# Side-chain replacements in a nanobody against a bacterial DUF4440 protein

The starting design is a nanobody (VHH) that sets all three of its CDR loops against a bacterial DUF4440 domain-containing protein.

Target sequence: MNKTVENQIINAEECLRQAMLASDVTVLNELLAPEILITSHLGELLKKQDDIGAHESGLIKIHELEPSEQHIQIHGEVAIVSVRMKITGSYNGSPANGDFRFTRVWAVSSRGSWHIVAAHIGKIS

Starting nanobody: QLQLVESGGGLVQAGGSMRLSCAASRNSLPIAMGWHRQAPGKQRELVAKISTSGTNYADSVKGRFTISRDNTKNTVYLQMNSLKVEDTAVYYCAALPWVIGDYYWGQGTQVTVSS

Backbone model:
Amino acid sequence: MNKTVENQIINAEECLRQAMLASDVTVLNELLAPEILITSHLGELLKKQDDIGAHESGLIKIHELEPSEQHIQIHGEVAIVSVRMKITGSYNGSPANGDFRFTRVWAVSSRGSWHIVAAHIGKIS
Amino acid sequence: QLQLVESGGGLVQAGGSMRLSCAASRNSLPIAMGWHRQAPGKQRELVAKISTSGTNYADSVKGRFTISRDNTKNTVYLQMNSLKVEDTAVYYCAALPWVIGDYYWGQGTQVTVSS
Repeated sequence: MNKTVENQIINAEECLRQAMLASDVTVLNELLAPEILITSHLGELLKKQDDIGAHESGLIKIHELEPSEQHIQIHGEVAIVSVRMKITGSYNGSPANGDFRFTRVWAVSSRGSWHIVAAHIGKIS
Repeated sequence: QLQLVESGGGLVQAGGSMRLSCAASRNSLPIAMGWHRQAPGKQRELVAKISTSGTNYADSVKGRFTISRDNTKNTVYLQMNSLKVEDTAVYYCAALPWVIGDYYWGQGTQVTVSS
């Protein structure tokens, strides 16, 4: 049964979700690889500090972050996740709601833990 | 709410120079900022943008325009040199505050280049 790695990724994804809801930058910093490449839903290429800094600002408030349609592919020490996320929240008091599909690439770090090395955010139309 | 305050537009002779500035609200940390322009009857187009990943310029302005950012003032600048009549447009400051957020836009400032 190769479910051990899949369960690790399911748990890592839930850990990420809770950290995003709480803007827990300590956990986010542990889950994001230092050289992560992030593509926003508007096509901007971003680095780790761009995401961490946004959460640190205190301006992001996420009220709902609901996953659905989660798909996981395991390729050795790499895992690809595609998940639909319904988001309600605000940025600096303005509504920031949407329905997105996140593709995340997880890899095993040198310390044996799973980190995100790439993320791409698509808006569902 | 993220607010953008633009300044620096106006009338300039062809071959001249002009500097635009755009300040974002002090308590905001936009992940990217930049400039777009819209000439009469045309669609809005990217001119230049800056983020921690670097800078990007439209081909029509490379070598003539320079974008820079003062992180202590949360302000971006667009230095426009060797201006041409075809640079005439309304220039809009834009900021992307967050990875799932939409661009915030300034009110625009007119740049007119006379021959």

Every verdict on binding here is computed from a predicted structure, and nothing is measured. Numbering runs sequentially along each chain and follows no antibody scheme.

CDR3 supplies most of the interface. Its P97 rests on target Y91, and W98 lies among target I60, I62, Y91 and A96. Binder V99 and I100 cover a hydrophobic surface formed by target L46, I87, F100 and I121, while the backbones of binder I100 and G101 hydrogen-bond to target H41.

Target E44 is a hub, making a salt bridge with binder K49, a hydrogen bond with Y103 and a close contact with L96. In CDR1, I31 leans on target L46 and D50. In CDR2, T52 hydrogen-bonds to target D50, and S53 to the backbone of target L45. This design is the first incumbent, the running best on which each round builds.

## Round 1: W98Y

W98Y is predicted to have no real effect on binding. The tyrosine keeps target I60 and Y91, trades I62 and A96 for D51 and A54, and hydrogen-bonds to H55. Binder I100 loses its backbone bond to target H41, so gains and losses may cancel. The incumbent keeps W98.

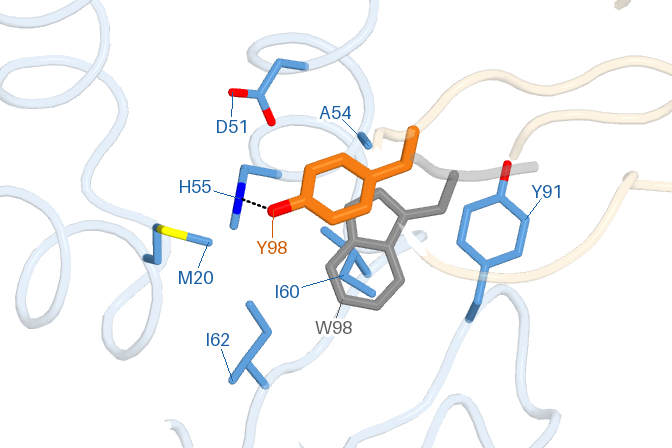
W98Y, with the old side chain in gray, the new one in orange and target residues including H55, I60 and Y91 in blue. In every panel, a dashed line is a polar contact in that particular model; only those that persist from model to model count as bonds in the text.

## Round 2: I100Y and D102L

With I100Y and D102L, the modelled association seems to deteriorate. In the incumbent, I100 nestles against target I87, F100 and I121, while D102 only grazes target H41 and L42. The variant cannot be placed reliably. Tyrosine may be too bulky for that hydrophobic site, but neither replacement is isolated, and both are dropped.

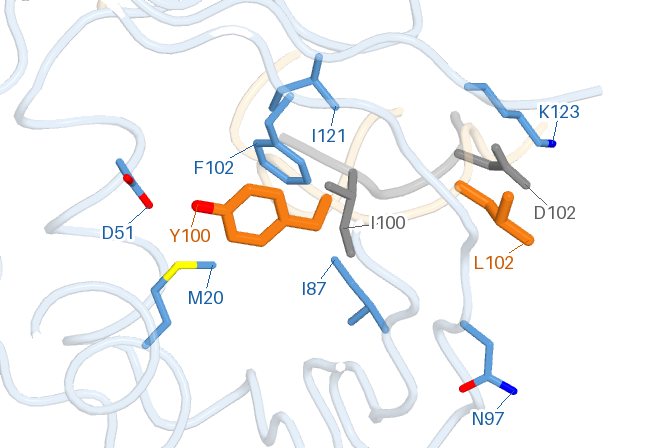
I100Y and D102L, with target residues including I87, F102, I121 and K123.

## Round 3: T52W and S53V

The T52W/S53V variant is predicted to perform on par with the incumbent. The hydrogen bonds to target D50 and L45 both go. The tryptophan merely brushes target K47 and D50, while the valine settles on L45, perhaps compensating with nonpolar contact. Neither is kept.

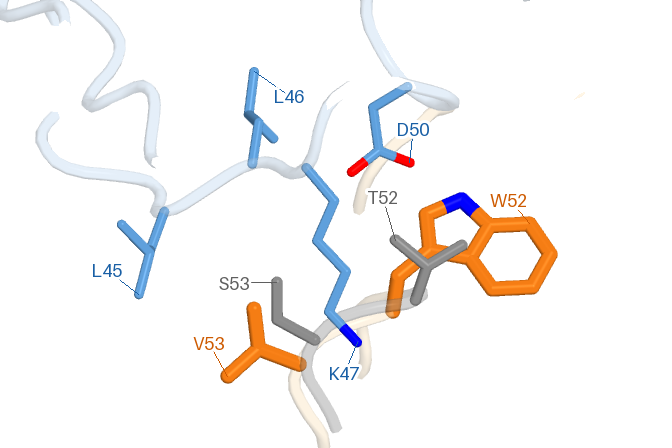
T52W and S53V, with target L45, L46, K47 and D50.

## Round 4: A32Y, K49G and Y104H

Together, A32Y, K49G and Y104H weaken predicted binding. Binder A32 and Y104 have only marginal contacts, whereas K49 pairs its charge with target E44, which glycine cannot do. That loss is a plausible cause, as is crowding by the new tyrosine, but the variant's placement is too uncertain to tell. The incumbent stays.

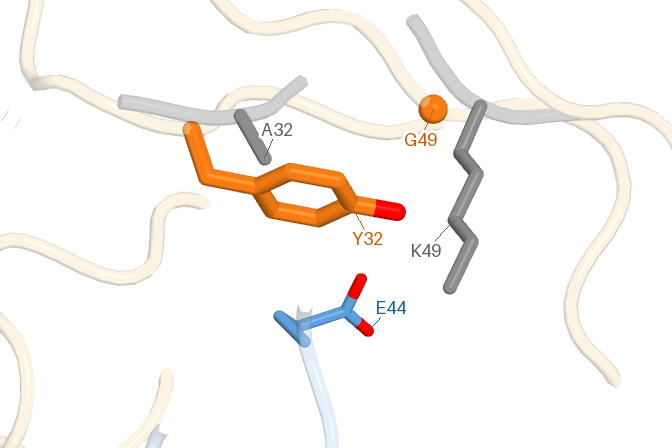
A32Y and K49G, with target E44.

## Round 5: L29H and A32I

With L29H and A32I, the computed association improves greatly. Where alanine hardly reaches target E44, isoleucine fits against both E44 and L46. The histidine, like the leucine before it, only skims target Y91. Elsewhere, binder V99 shifts from target I121 to D51, and binder K49 and L96 sit less snugly on E44.

Filling spare room at position 32 with a branched hydrocarbon is the likelier explanation, though the replacements are not tested apart. Both enter the new incumbent.

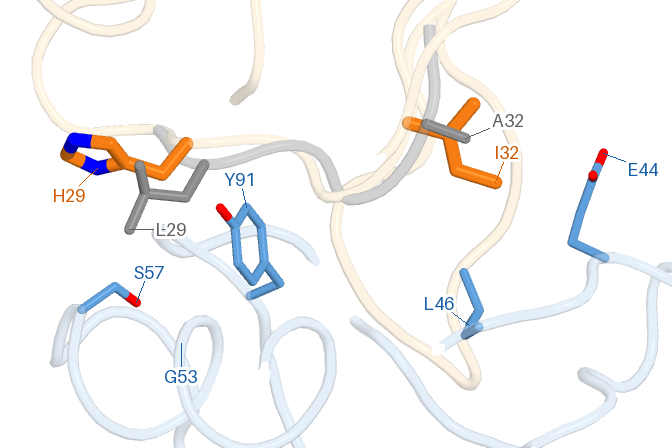
L29H and A32I, with target residues including E44, L46 and Y91.

## Round 6: S51M, S53N and Y104L

The S51M/S53N/Y104L variant is predicted to perform worse than the incumbent. Asparagine stays against target K47 but lacks serine's bond to the L45 backbone. Methionine gains only a faint touch on target L45, and leucine loses the tyrosine's faint touch on S94. A hydrogen bond seems to be given up for little return, and the set is dropped.

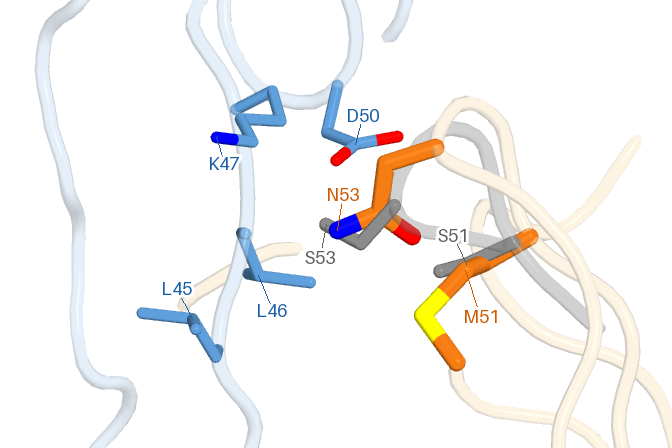
S53N and S51M, with target L45, L46, K47 and D50.

## Round 7: S53V

S53V alone leaves predicted binding about the same. Valine has no hydroxyl for the target L45 backbone, but it lies along L45, L46 and K47, and binder I100 gains contact with target I121. This looks like an even exchange of polar for nonpolar contact. The incumbent keeps S53.

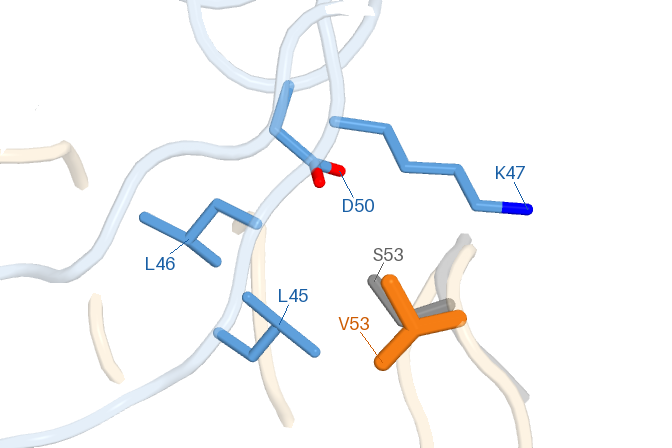
S53V, with target L45, L46, K47 and D50.

## Round 8: N27F, W98Y and Y103S

With N27F, W98Y and Y103S, the modelled association deteriorates sharply, and no dependable arrangement of the complex emerges. In the incumbent, N27 scarcely meets target L59, but Y103 covers target L42 and E44 and hydrogen-bonds to the latter. Since W98Y is tolerated in round 1, suspicion falls on Y103S, without proof. None is carried forward.

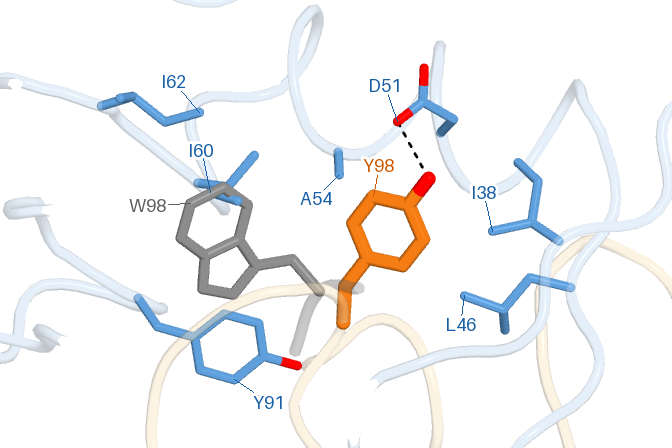
W98Y, with target residues including D51, A54, I60 and Y91.

## Round 9: Y103T

The Y103T variant is predicted to perform far worse than the incumbent. Threonine just reaches target L42 and loses E44 entirely. Binder Q1 also loses a hydrogen bond to target S94, and added contacts from binder K49, V99 and I100 do not make up the difference. A hydroxyl alone appears insufficient: the ring probably both covers L42 and carries the hydroxyl out to the carboxylate. Y103 stays.

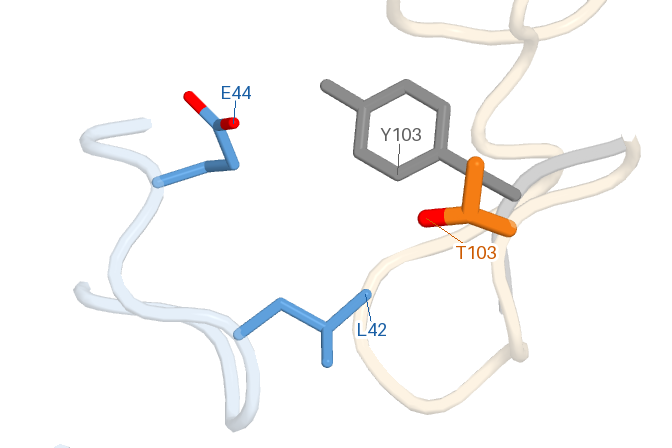
Y103T, with target L42 and E44.

## Round 10: T52S, S53V and P97A

T52S, S53V and P97A together improve predicted binding. Serine preserves the hydrogen bond to target D50, valine trades its predecessor's hydrogen bond for nonpolar contact with L45, and alanine rests on Y91 as proline does. Binder L96 regains target E44, and V99 moves from target D51 to S40 and I121.

S53V alone is neutral, which points to the other two or to the combination. Removing proline may let CDR3 settle differently. All three join the incumbent.

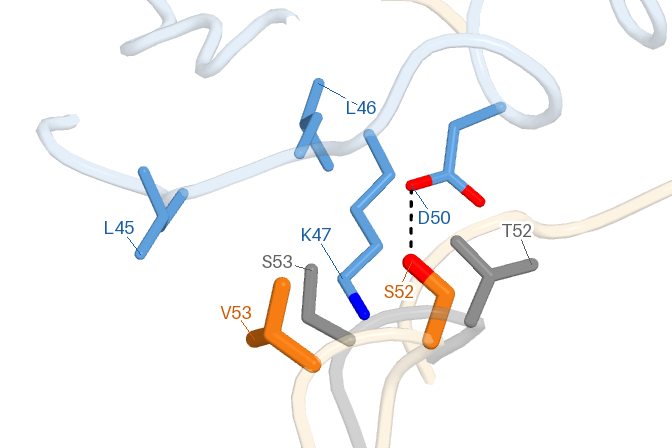
S53V and T52S, with target L45, L46, K47 and D50.

## Round 11: W98Y

With W98Y, the modelled association seems to improve. Tyrosine holds target I60, Y91 and A96 and gives up I62, so its own contacts do not explain the gain. Elsewhere, binder Q1 and N27 gain backbone hydrogen bonds to target S94 and N92, and V99 swaps target S40 for D51. Binder H29 and L96 ease away from target S57 and E44.

The smaller ring may let the nanobody sit closer to the target's N92–S94 loop. The contrast with round 1 suggests that the benefit depends on the surrounding sequence. Y98 is carried forward.

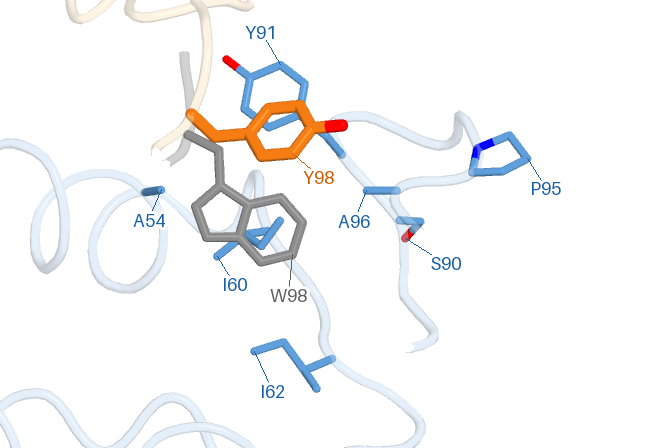
W98Y, with target residues including I60, I62, Y91 and A96.

## Round 12: L96I and Y98A

The L96I/Y98A variant is predicted to perform far worse than the incumbent. Isoleucine meets target L42 and E44 more firmly than leucine, but alanine loses I60 and A96, retaining only Y91. The backbone bonds from binder N27 and H29 to target N92 and Y91 also vanish. The missing ring probably outweighs any gain at position 96, and both replacements are dropped.

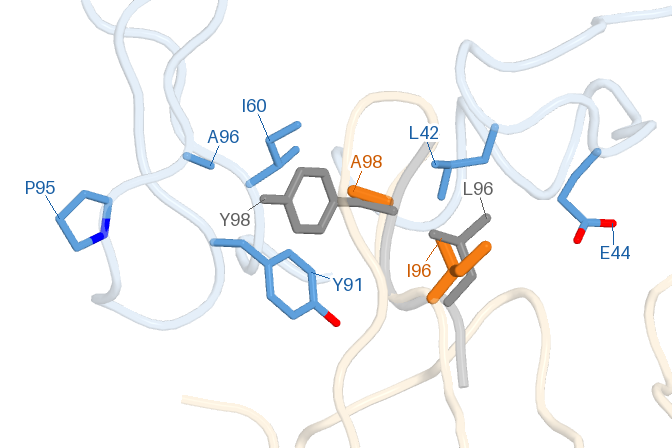
Y98A and L96I, with target residues including L42, E44, I60 and Y91.

## Round 13: S51I and L96V

S51I with L96V weakens computed binding. Isoleucine, like serine, only brushes target L45. Valine draws closer to target L42 but loses leucine's light touch on E44, and binder V53 comes off target L45. Bulk at position 51 may disturb CDR2, which would also fit round 6, although neither round isolates it. The incumbent stands.

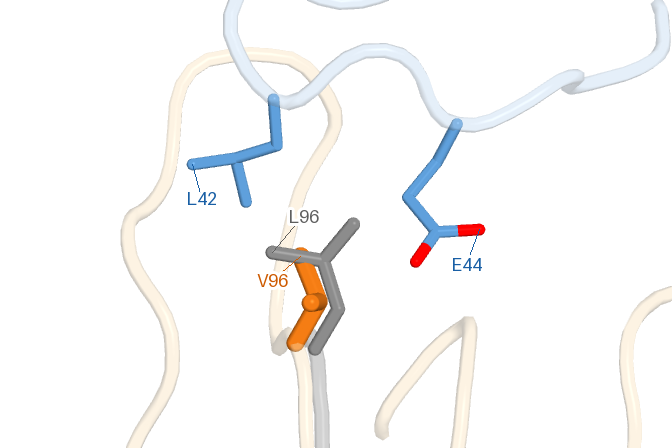
L96V, with target L42 and E44.

## Round 14: K49N and Y98M

With K49N and Y98M, the predicted association deteriorates markedly. Short, neutral asparagine cannot keep the salt bridge to target E44. Methionine reaches target I60 and Y91 but not A96, and binder Q1 and H29 lose their backbone bonds to target S94 and Y91. Either replacement could be responsible, and neither is kept.

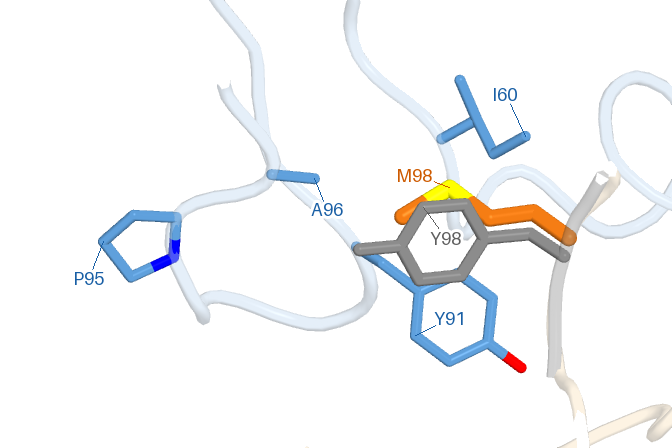
Y98M, with target I60, Y91, P95 and A96.

## Round 15: H29I and Y98G

The H29I/Y98G variant is expected to perform far worse than the incumbent. H29 by now lies against target L59 and makes a backbone bond with Y91, whereas isoleucine finds no lasting contact. Glycine vacates the ring's site, only skirting target A54 and Y91, and binder Q1 and N27 lose their backbone bonds. This whole side of the interface appears to loosen, and the pair is dropped.

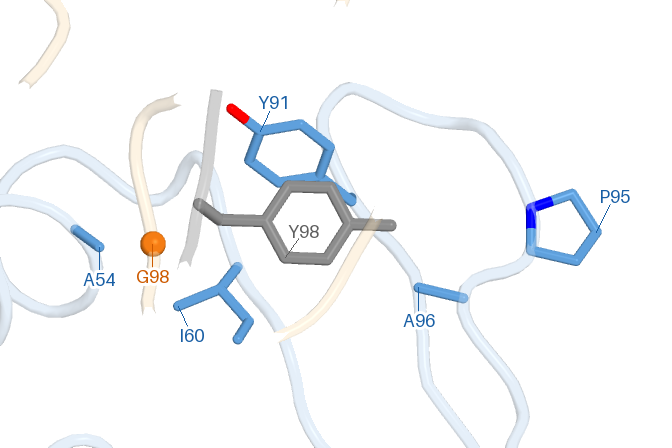
Y98G, with target residues including A54, I60 and Y91.

## Round 16: L96I and Y98S

L96I with Y98S weakens predicted binding. Isoleucine closes on target L42, but serine keeps only a trace of the tyrosine's contact with I60. Binder D102 gains a hydrogen bond to target H41 and a salt bridge with K123, which may explain why the decline is milder than in round 12. The incumbent is unchanged.

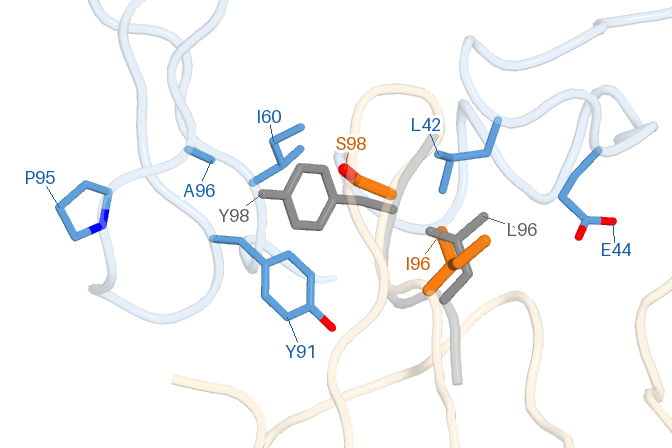
Y98S and L96I, with target residues including L42, E44, I60 and Y91.

## The best design: L29H, A32I, T52S, S53V, P97A and W98Y

The incumbent from round 11 ranks highest. Its interface is modelled with confidence, and it is predicted to bind far better than the starting design.

Final nanobody: QLQLVESGGGLVQAGGSMRLSCAASRNSHPIIMGWHRQAPGKQRELVAKISSVGTNYADSVKGRFTISRDNTKNTVYLQMNSLKVEDTAVYYCAALAYVIGDYYWGQGTQVTVSS

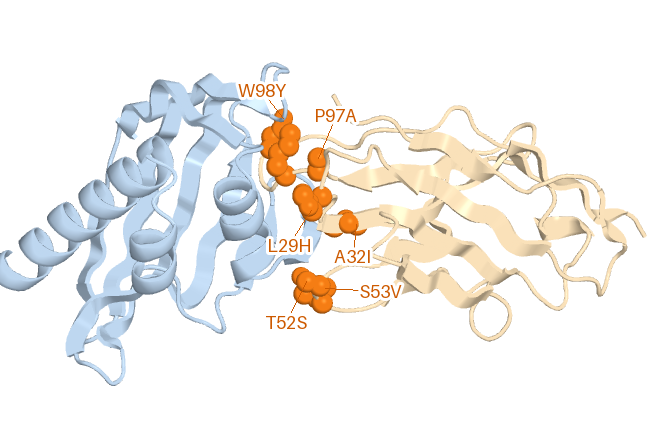
The whole final complex, with the target in pale blue, the binder in pale orange and side chains that differ from the start as orange spheres.

## What this target wants from a binder

Around target L42, E44 and L46, the predictions favor a mix of polar partners and hydrophobic cover: tyrosine at binder position 103, lysine at 49 and isoleucine at 32. The case for Y103 is the most direct, since the other two change only in combination.

At target I60, Y91 and A96, they favor an aromatic ring at binder position 98, with tyrosine matching or beating tryptophan depending on context. Aliphatic V99 and I100 cover further hydrophobic surface, and backbone hydrogen bonds tie the binder to target H41, Y91, N92 and S94. In CDR2, the favored design offers target D50 a small hydroxyl at position 52 and target L45 a valine at 53, though both positions tolerate alternatives.

The predictions argue against shortening Y103. They also disfavor every combination tried that removes the ring at 98, removes the charge at 49, or adds bulk at 51 or 100, although none of those changes is tested alone.